Part of this target's surface is greasy and ringed with positive charge, which poses a two-sided problem. The target is a transferase from Flavobacteriaceae, and the site lies mostly on its helices, where phenylalanine, leucine, isoleucine and several tyrosines sit among lysines and an arginine. Nearby loops add asparagines, a proline and another lysine. Nonpolar side chains need nonpolar partners, while charged ones need either water or an opposite charge, so a binder has to serve both within one small footprint. The binder here is a 91-residue minibinder built from helices.

Every structure and every binding effect described here is computed by a model; none has been measured in a laboratory.

Target sequence: MGFNFNSKVGHSVLSFIQGYNHEKYWKRRSKVVDPNYKNIFLKLYYLYYIKKIDSKFNCSFGTNYNSGSKFKTPPHLPHGPKNIIIGHDLTIGENSIIFHGVTLAHGGSHIGNSVMFSTGSVLLPGYNVGSNAKIGANAIVVEDIPENATVVLQKPKIILKN

Starting binder, the first baseline: SEEAREAEEFLARNAGDPRLFNIMARLFAIAQLAVDDPEGDRLFEELGEKLQDAVVRGRSDDDAFERMERVLRDALQDPEMKAWLRSALSQ

A model of the two together, with the target as the first chain:
């Protein structure tokens, strides 16, 4: 995809207008999943907030009360959170980039730092992804992925009429 | 913590109690106003701690509910909270 500053800005603004505040969401999520955060009533309100946002955008980042997938830093969401579904038992490193429509299945997967999951990619249960890996659009990960690897699909077959 | 665990157990065993529903609804209404305001965030955090203490100090579940009601009443009469609420509602 060629660089398009207006397109990236447009998607971020649209998500914000529709009610997704990335900083607020991840700050609050960090309290919900943290069993050491002791203010129970605030934690319950934050869980309610997370579930409302998740429902609105059809997303889940594996948020449970006092548990859930561990993100070392909030992921970058270039197209907002829409249709991103992540299980509750993963560990994800720093600076992940997760495009819309990505599914990371439950199963205890360990995801390294700076991993990119392109649009529509799927991680099946229990497979690990090394740091700096790039998972191509619509790729289905069915094995452990080494550090620095790039996963791509085979080129499509073009069948010409006549 | 032990206090957090006690509060969680109280909430679980009283999940169907109308008194708990009413308290939580009022608490969430206040929280909605506090969401984007640093002073409101701090005041709501303090309120949550007081409610948790009320649960832990309760000699029975009925006593805990009475204590929680007092915490909410006192908070709404607190000058700092009232000033903040007036400011938030005027926006």
């Amino acid at each position: 995809m060629g660089f398009n500053f207006n397109s990236k800005v447009g998607h971020s603004v649209l998500s914000f207008i529709q009610g997704y505040n990335h900083e607020k969401y991840w700050k609050r999520r960090s309290k919900v999943v943290d069993p050491n955060y002791k203010n129970i009533f605030l934690k319950l309100y934050y869980l309610y907030y997370i579930k409302k946002i998740d429902s609105k955008f059809n997303c889940s980042f594996g948020t449970n009360y006092n548990s859930g997938s561990k993100f070392k830093t909030p992921p970058h969401l270039p197209h907002g959170p829409k249709n991103i579904i992540i299980g509750h038992d993963l560990t994800i490193g720093e600076n992940s980039i997760i495009f819309h429509g990505v599914t990371l299945a439950h199963g205890g997967s360990h995801i390294g730092n700076s991993v990119m999951f392109s649009t529509g990619s799927v991680l099946l249960p229990g497979y690990n992804v090394g740091s700096n890996a790039k998972i191509g659009a619509n790729a289905i990960v069915v094995e452990d992925i080494p550090e620095n690897a790039t996963v791509v699909l085979q080129k499509p077959k073009i069948i010409l009429k006549n | 913590s032990e206090e957090a665990r006690e509060a969680e157990e109280f909430l679980a065993r009283n999940a169907g109690d109308p008194r708990l529903f009413n308290i939580m609804a009022r608490l969430f209404a206040i929280a909605q106003l506090a969401v984007d305001d640093p002073e409101g965030d701090r005041l709501f955090e303090e309120l949550g701690e007081k409610l948790q203490d009320a649960v832990v100090r309760g000699r029975s579940d009925d006593d805990a509910f009475e204590r929680m009601e007092r915490v909410l009443r006192d908070a709404l009469q607190d000058p700092e909270m009232k000033a903040w609420l007036r400011s938030a509602l005027s926006q």

Q: The first variant carries D36→N + E49→Q. Binder residue 36 sits in the loop after helix 2, and residue 49 is in helix 3. What happens when both acids become neutral amides?

A: The predicted effect is neutral, and the baseline stays. D36 forms a salt bridge with the target's K24; N36 hydrogen-bonds to K24 and N21 instead. Residue 49 only grazes the target's N39 before and after. V35 next door loses its backbone hydrogen bond to R28 and its packing against Y45. Perhaps the new polar contacts offset those losses, but the pair was tested together, so neither mutation can be judged alone.

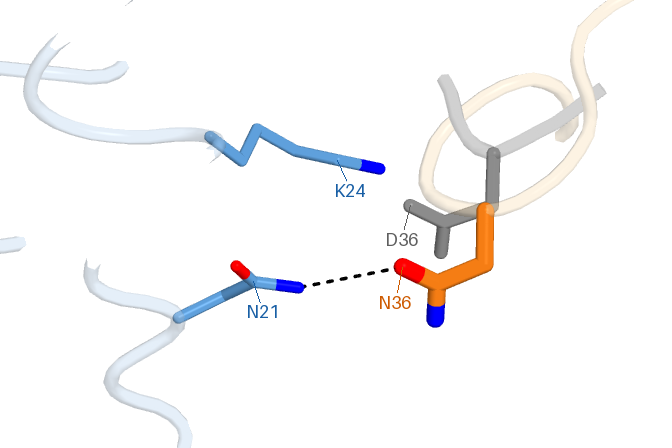
Close-up of D36→N, with the old side chain in gray, the new one in orange and the target's N21 and K24 in blue. Dashes in these pictures mark polar contacts in a single prediction; some don't hold up in repeat predictions, and the text doesn't count them.

Q: Residue 4 of the binder lies near the start of helix 1. What does A4→S, a small polar change, do to the baseline?

A: Predicted binding is essentially unchanged, so the baseline is kept. A4 packs against the target's I40. S4 still does, and its side chain adds a hydrogen bond to the backbone of K38. The extra bond brings no predicted gain, possibly because a polar group must give up water to make it.

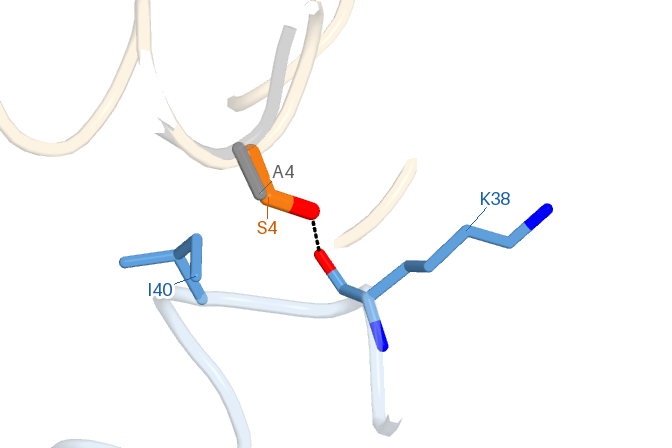
Close-up of A4→S beside the target's K38 and I40.

Q: Now E49→K alone, in helix 3. What does reversing this charge do?

A: It makes no real difference to predicted binding, and the baseline carries on as before. E49 has only a marginal contact with the target's N39, and so does K49. A side chain that touches so little probably has little influence, whatever its charge.

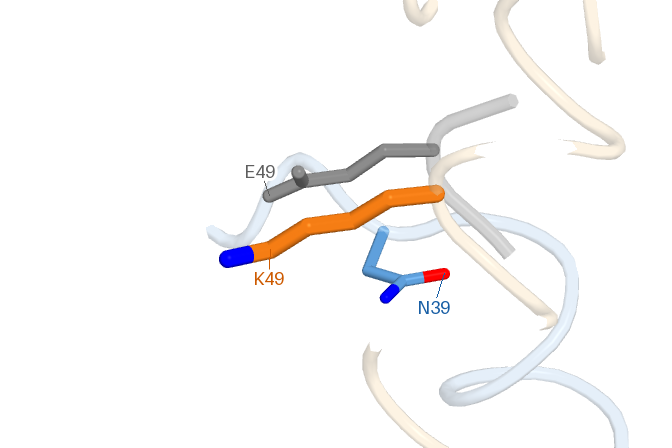
Close-up of E49→K near the target's N39.

Q: The next variant combines F28→V in helix 2 with F44→I in helix 3. How does it fare when two aromatic side chains give way to smaller, branched ones?

A: This is a much better predicted binder, and it becomes the new baseline. F28 packs against the target's L44, Y45 and Y48, whereas V28 has no steady contact with the target. F44 packs on L42; I44 packs on Y45 instead. Elsewhere, S1 gains backbone hydrogen bonds to P35 and N36, and E3 now packs against K38. But L11 and M24 lose their packing on F41, and V35 loses its backbone bond to R28. Less bulk may let the binder settle differently, though the contacts alone do not explain so large a gain, and the two mutations cannot be separated.

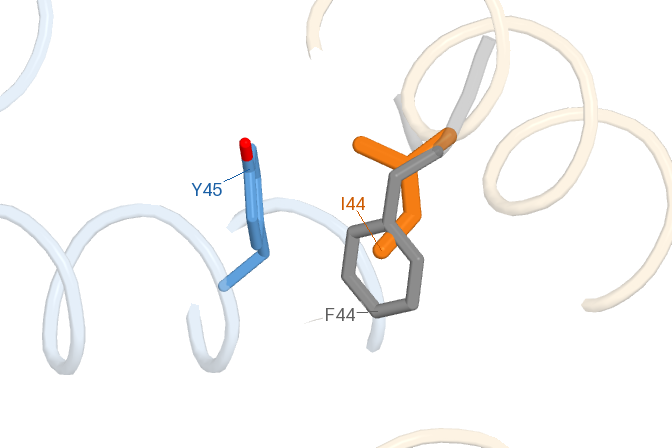
Close-up of F44→I at the target's Y45, with the old binder laid onto the new pose.

Q: Q52 sits further along helix 3. What does Q52→F do, trading a polar side chain for an aromatic one?

A: There is no meaningful predicted change, and the baseline holds. The side chain of Q52 hydrogen-bonds to the target's backbone at K38 and I40 and packs on N39. F52 gives up those bonds and packs on K38 and N39. M24 regains contact with F41, while S1 loses its bond to P35 and D41 its packing on Y45. Added nonpolar contact may roughly compensate for the lost hydrogen bonds.

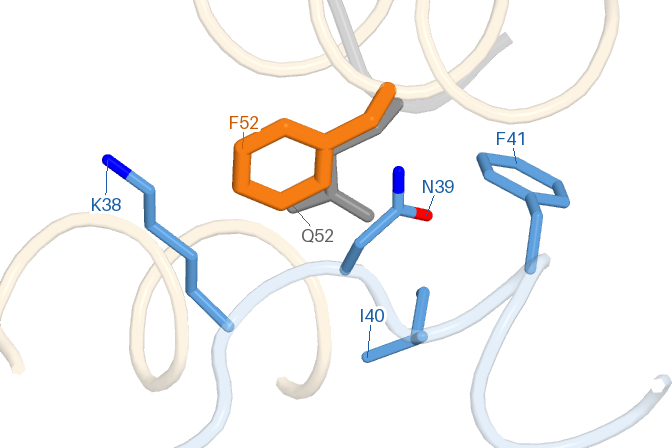
Close-up of Q52→F among the target's K38, N39, I40 and F41.

Q: Residue 48, in the middle of helix 3, is a glycine with no side chain. What does G48→L do?

A: The mutation is predicted to boost binding by a clear margin, and the variant becomes the new baseline. The backbone hydrogen bond from residue 48 to the target's N39 survives, and L48 also packs against F41, L42 and Y45. L11 picks up packing on F41 as well. In exchange, E8 loses a salt bridge with K43, L27 its packing on F41 and D41 its packing on Y45. The likely reason is simple: a nonpolar side chain now covers nonpolar target surface.

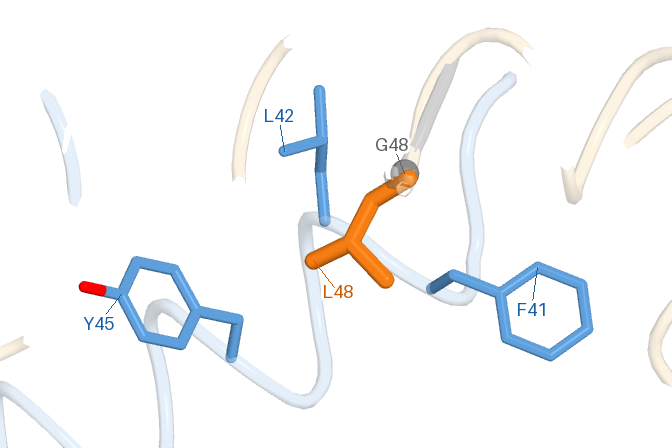
Close-up of G48→L against the target's F41, L42 and Y45.

Q: Next come L11→V in helix 1 and D41→R at the start of helix 3, made together. What is the effect?

A: The predicted effect is strongly negative, and the baseline stays. In the baseline, L11 packs on the target's I40 and F41, while D41 forms salt bridges with K24 and R28 and a hydrogen bond to Y45. For the variant, the model finds no reliable docked position, so there are no new contacts to read. An arginine facing K24 and R28 would meet like charge, a plausible cause, but this pair alone does not show which mutation is responsible.

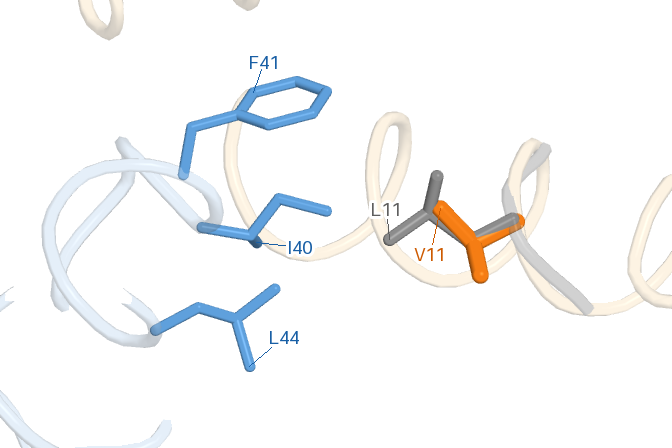
Close-up of L11→V near the target's I40, F41 and L44, with the variant laid onto the earlier design's pose.

Q: E8 is in helix 1. What does E8→T, which removes a charge and shortens the side chain, do?

A: Predicted binding stays about level, and the baseline is retained. E8 packs on the target's I40 and Y65 and hydrogen-bonds to Y65 and N66. T8 merely brushes I40, and S1 loses its backbone bond to N36. Losing this much contact at no predicted cost suggests that these polar contacts contribute little overall.

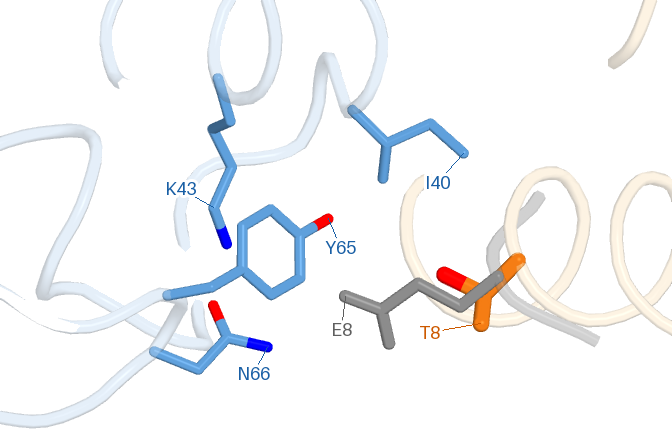
Close-up of E8→T with the target's I40, K43, Y65 and N66.

Q: What does D41→R do by itself, with L11 left in place?

A: It is a far poorer predicted binder, and the baseline does not move. The salt bridges from D41 to the target's K24 and R28, and its bond to Y45, have no counterpart, because again no dependable pose emerges. This single change is enough for a collapse like that of the earlier pair, so whether L11→V adds any harm remains unknown. Charge repulsion is the probable reason.

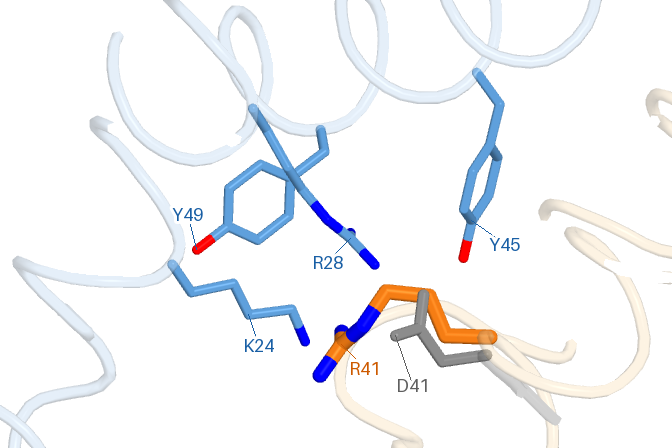
Close-up of D41→R near the target's K24, R28, Y45 and Y49, with the variant laid onto the earlier design's pose.

Q: L27→R places a positive charge in helix 2, and D36→E lengthens an acid in the loop that follows. What do they do together?

A: Together they are predicted to diminish binding greatly, so the baseline remains. L27 lightly touches the target's F41; R27 has no lasting contact. D36 forms a salt bridge with K52 in this baseline, but E36 hardly meets it, even though the charge is the same. S1 loses its bond to N36, E3 its packing on K38 and A7 its packing on I40. A charge close to the greasy F41 may be unwelcome, yet the mutations were not tested apart.

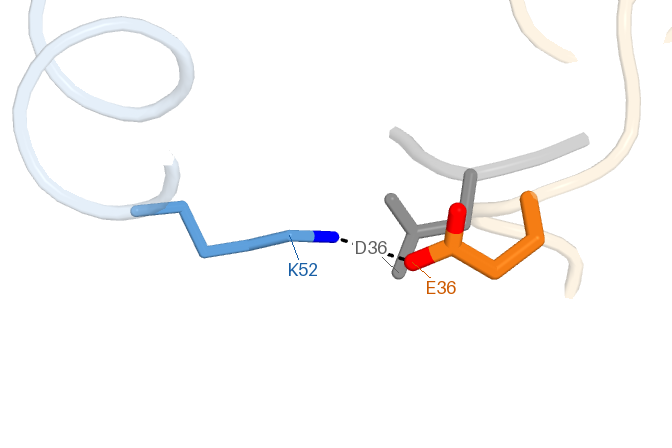
Close-up of D36→E beside the target's K52.

Q: D41→N keeps residue 41 polar and similar in size but removes its negative charge. What follows?

A: Predicted binding falls sharply, and the baseline stands. The model again gives no trustworthy pose, so the contacts D41 makes with the target's K24, R28 and Y45 cannot be traced in the variant. Since asparagine is so close to aspartate in size, the missing charge is the likeliest reason.

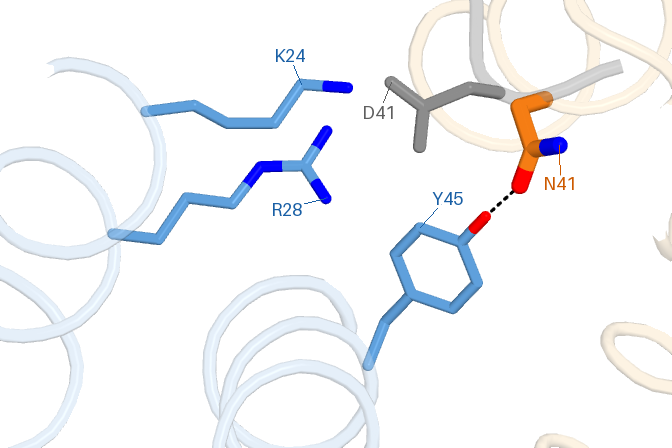
Close-up of D41→N with the target's K24, R28 and Y45.

Q: M68 lies in helix 4. What does M68→R do there?

A: It is a plainly poorer predicted binder, and the baseline is unchanged. M68 packs against the target's F41, which R68 scarcely reaches. Contacts also disappear in helix 1 and before it: S1 to N36, and both E3 and A4 to K38. A charged side chain is probably a poor substitute for a nonpolar one beside phenylalanine.

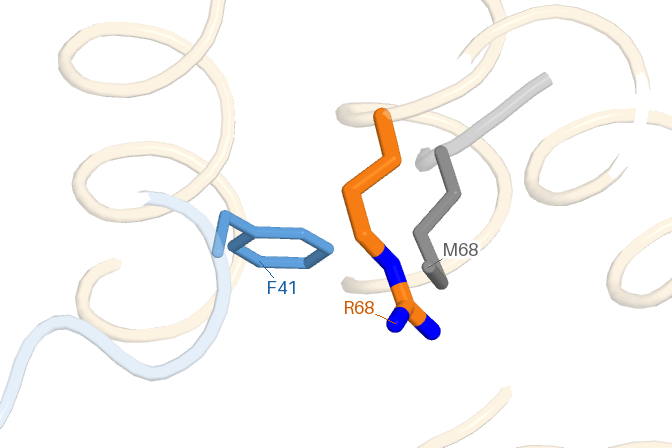
Close-up of M68→R at the target's F41.

Q: S1→F changes the binder's first residue, and V35→A trims a side chain at the end of helix 2. What is their joint effect?

A: The predicted effect is clearly negative, and the baseline is kept. S1 makes backbone hydrogen bonds to the target's P35 and N36 and packs on N36; F1 keeps only the packing. V35 packs on Y45, Y48, Y49 and K52, while A35 just grazes K52. E8 gains a salt bridge with K43, and E45 loses packing on Y46. Reduced nonpolar cover at residue 35 may contribute, but the two mutations share the result.

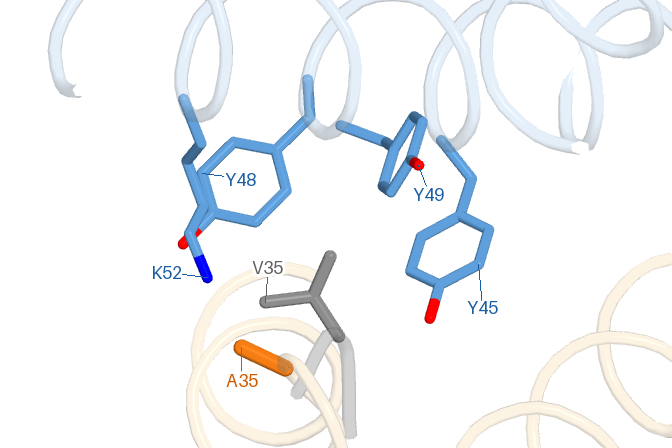
Close-up of V35→A with the target's Y45, Y48, Y49 and K52.

Q: Residue 52 changes again, this time by Q52→H. Does the new ring matter?

A: The prediction barely shifts, and the baseline remains. As with phenylalanine, the side-chain hydrogen bonds to the backbone of the target's K38 and I40 disappear, and H52 packs on K38 and N39. Ring packing may again make up for the lost bonds.

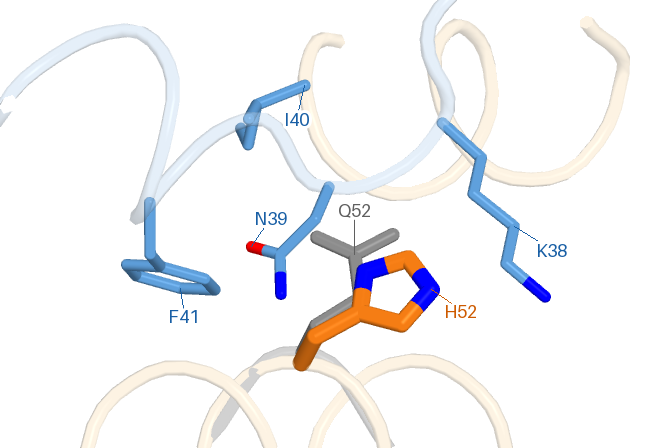
Close-up of Q52→H with the target's K38, N39, I40 and F41.

Q: Lastly, D41→F + E45→F replaces two acids in helix 3 with aromatic residues. How does this variant compare?

A: It is a much poorer predicted binder, and the baseline is final. D41 pairs with the target's K24 and R28 and bonds to Y45. E45 forms a salt bridge with R28, packs on L42 and Y46, and hydrogen-bonds to Y46. No reliable pose replaces these contacts. Losing negative charge opposite K24 and R28 fits the result; the other changes at residue 41 suggest that D41→F could suffice, leaving the share of E45→F open.

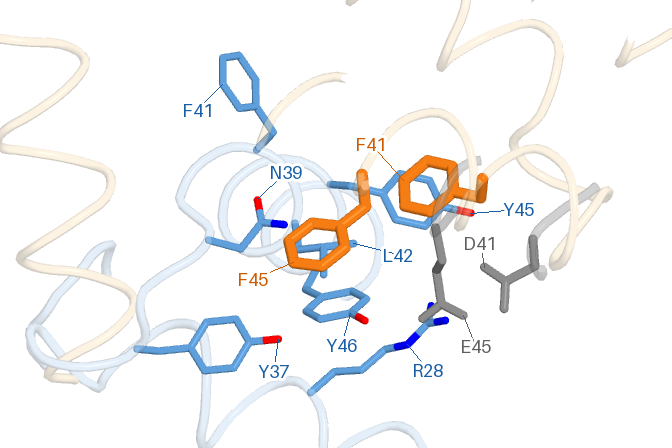
Close-up of D41→F and E45→F near the target's R28, Y37, N39, F41, L42, Y45 and Y46, with the variant laid onto the earlier design's pose.

Q: Which design is the overall best by prediction?

A: It is the one carrying F28→V, F44→I and G48→L, a far better predicted binder than the starting design.

Final binder: SEEAREAEEFLARNAGDPRLFNIMARLVAIAQLAVDDPEGDRLIEELLEKLQDAVVRGRSDDDAFERMERVLRDALQDPEMKAWLRSALSQ

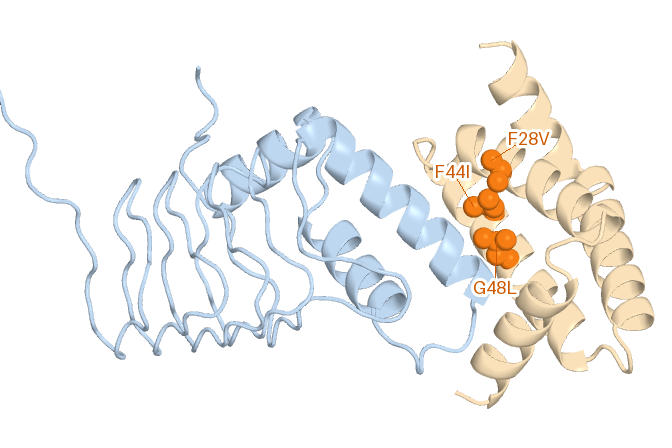
The whole final complex, with the target in pale blue, the binder in pale orange and the side chains that differ from the start as orange spheres.

Q: What does this target want from a binder?

A: The predictions favor an acid at residue 41, facing the target's K24 and R28: arginine, asparagine and, alongside E45→F, phenylalanine all lose heavily there. They favor a nonpolar side chain at residue 48, where leucine covers F41, L42 and Y45, and at residue 68, where methionine meets F41 and arginine does worse. Valine at 28 with isoleucine at 44 is favored over two phenylalanines, though only as a pair. Keeping S1 and V35 looks prudent, as does keeping L27 and D36, but each pair was changed together, so the key member is unknown. Residues 8 and 52 look tolerant of the changes tried, as do 4 and 49, which were tested only on the starting design. Above all, the predictions advise against removing the negative charge at residue 41 and against placing a positive one beside F41.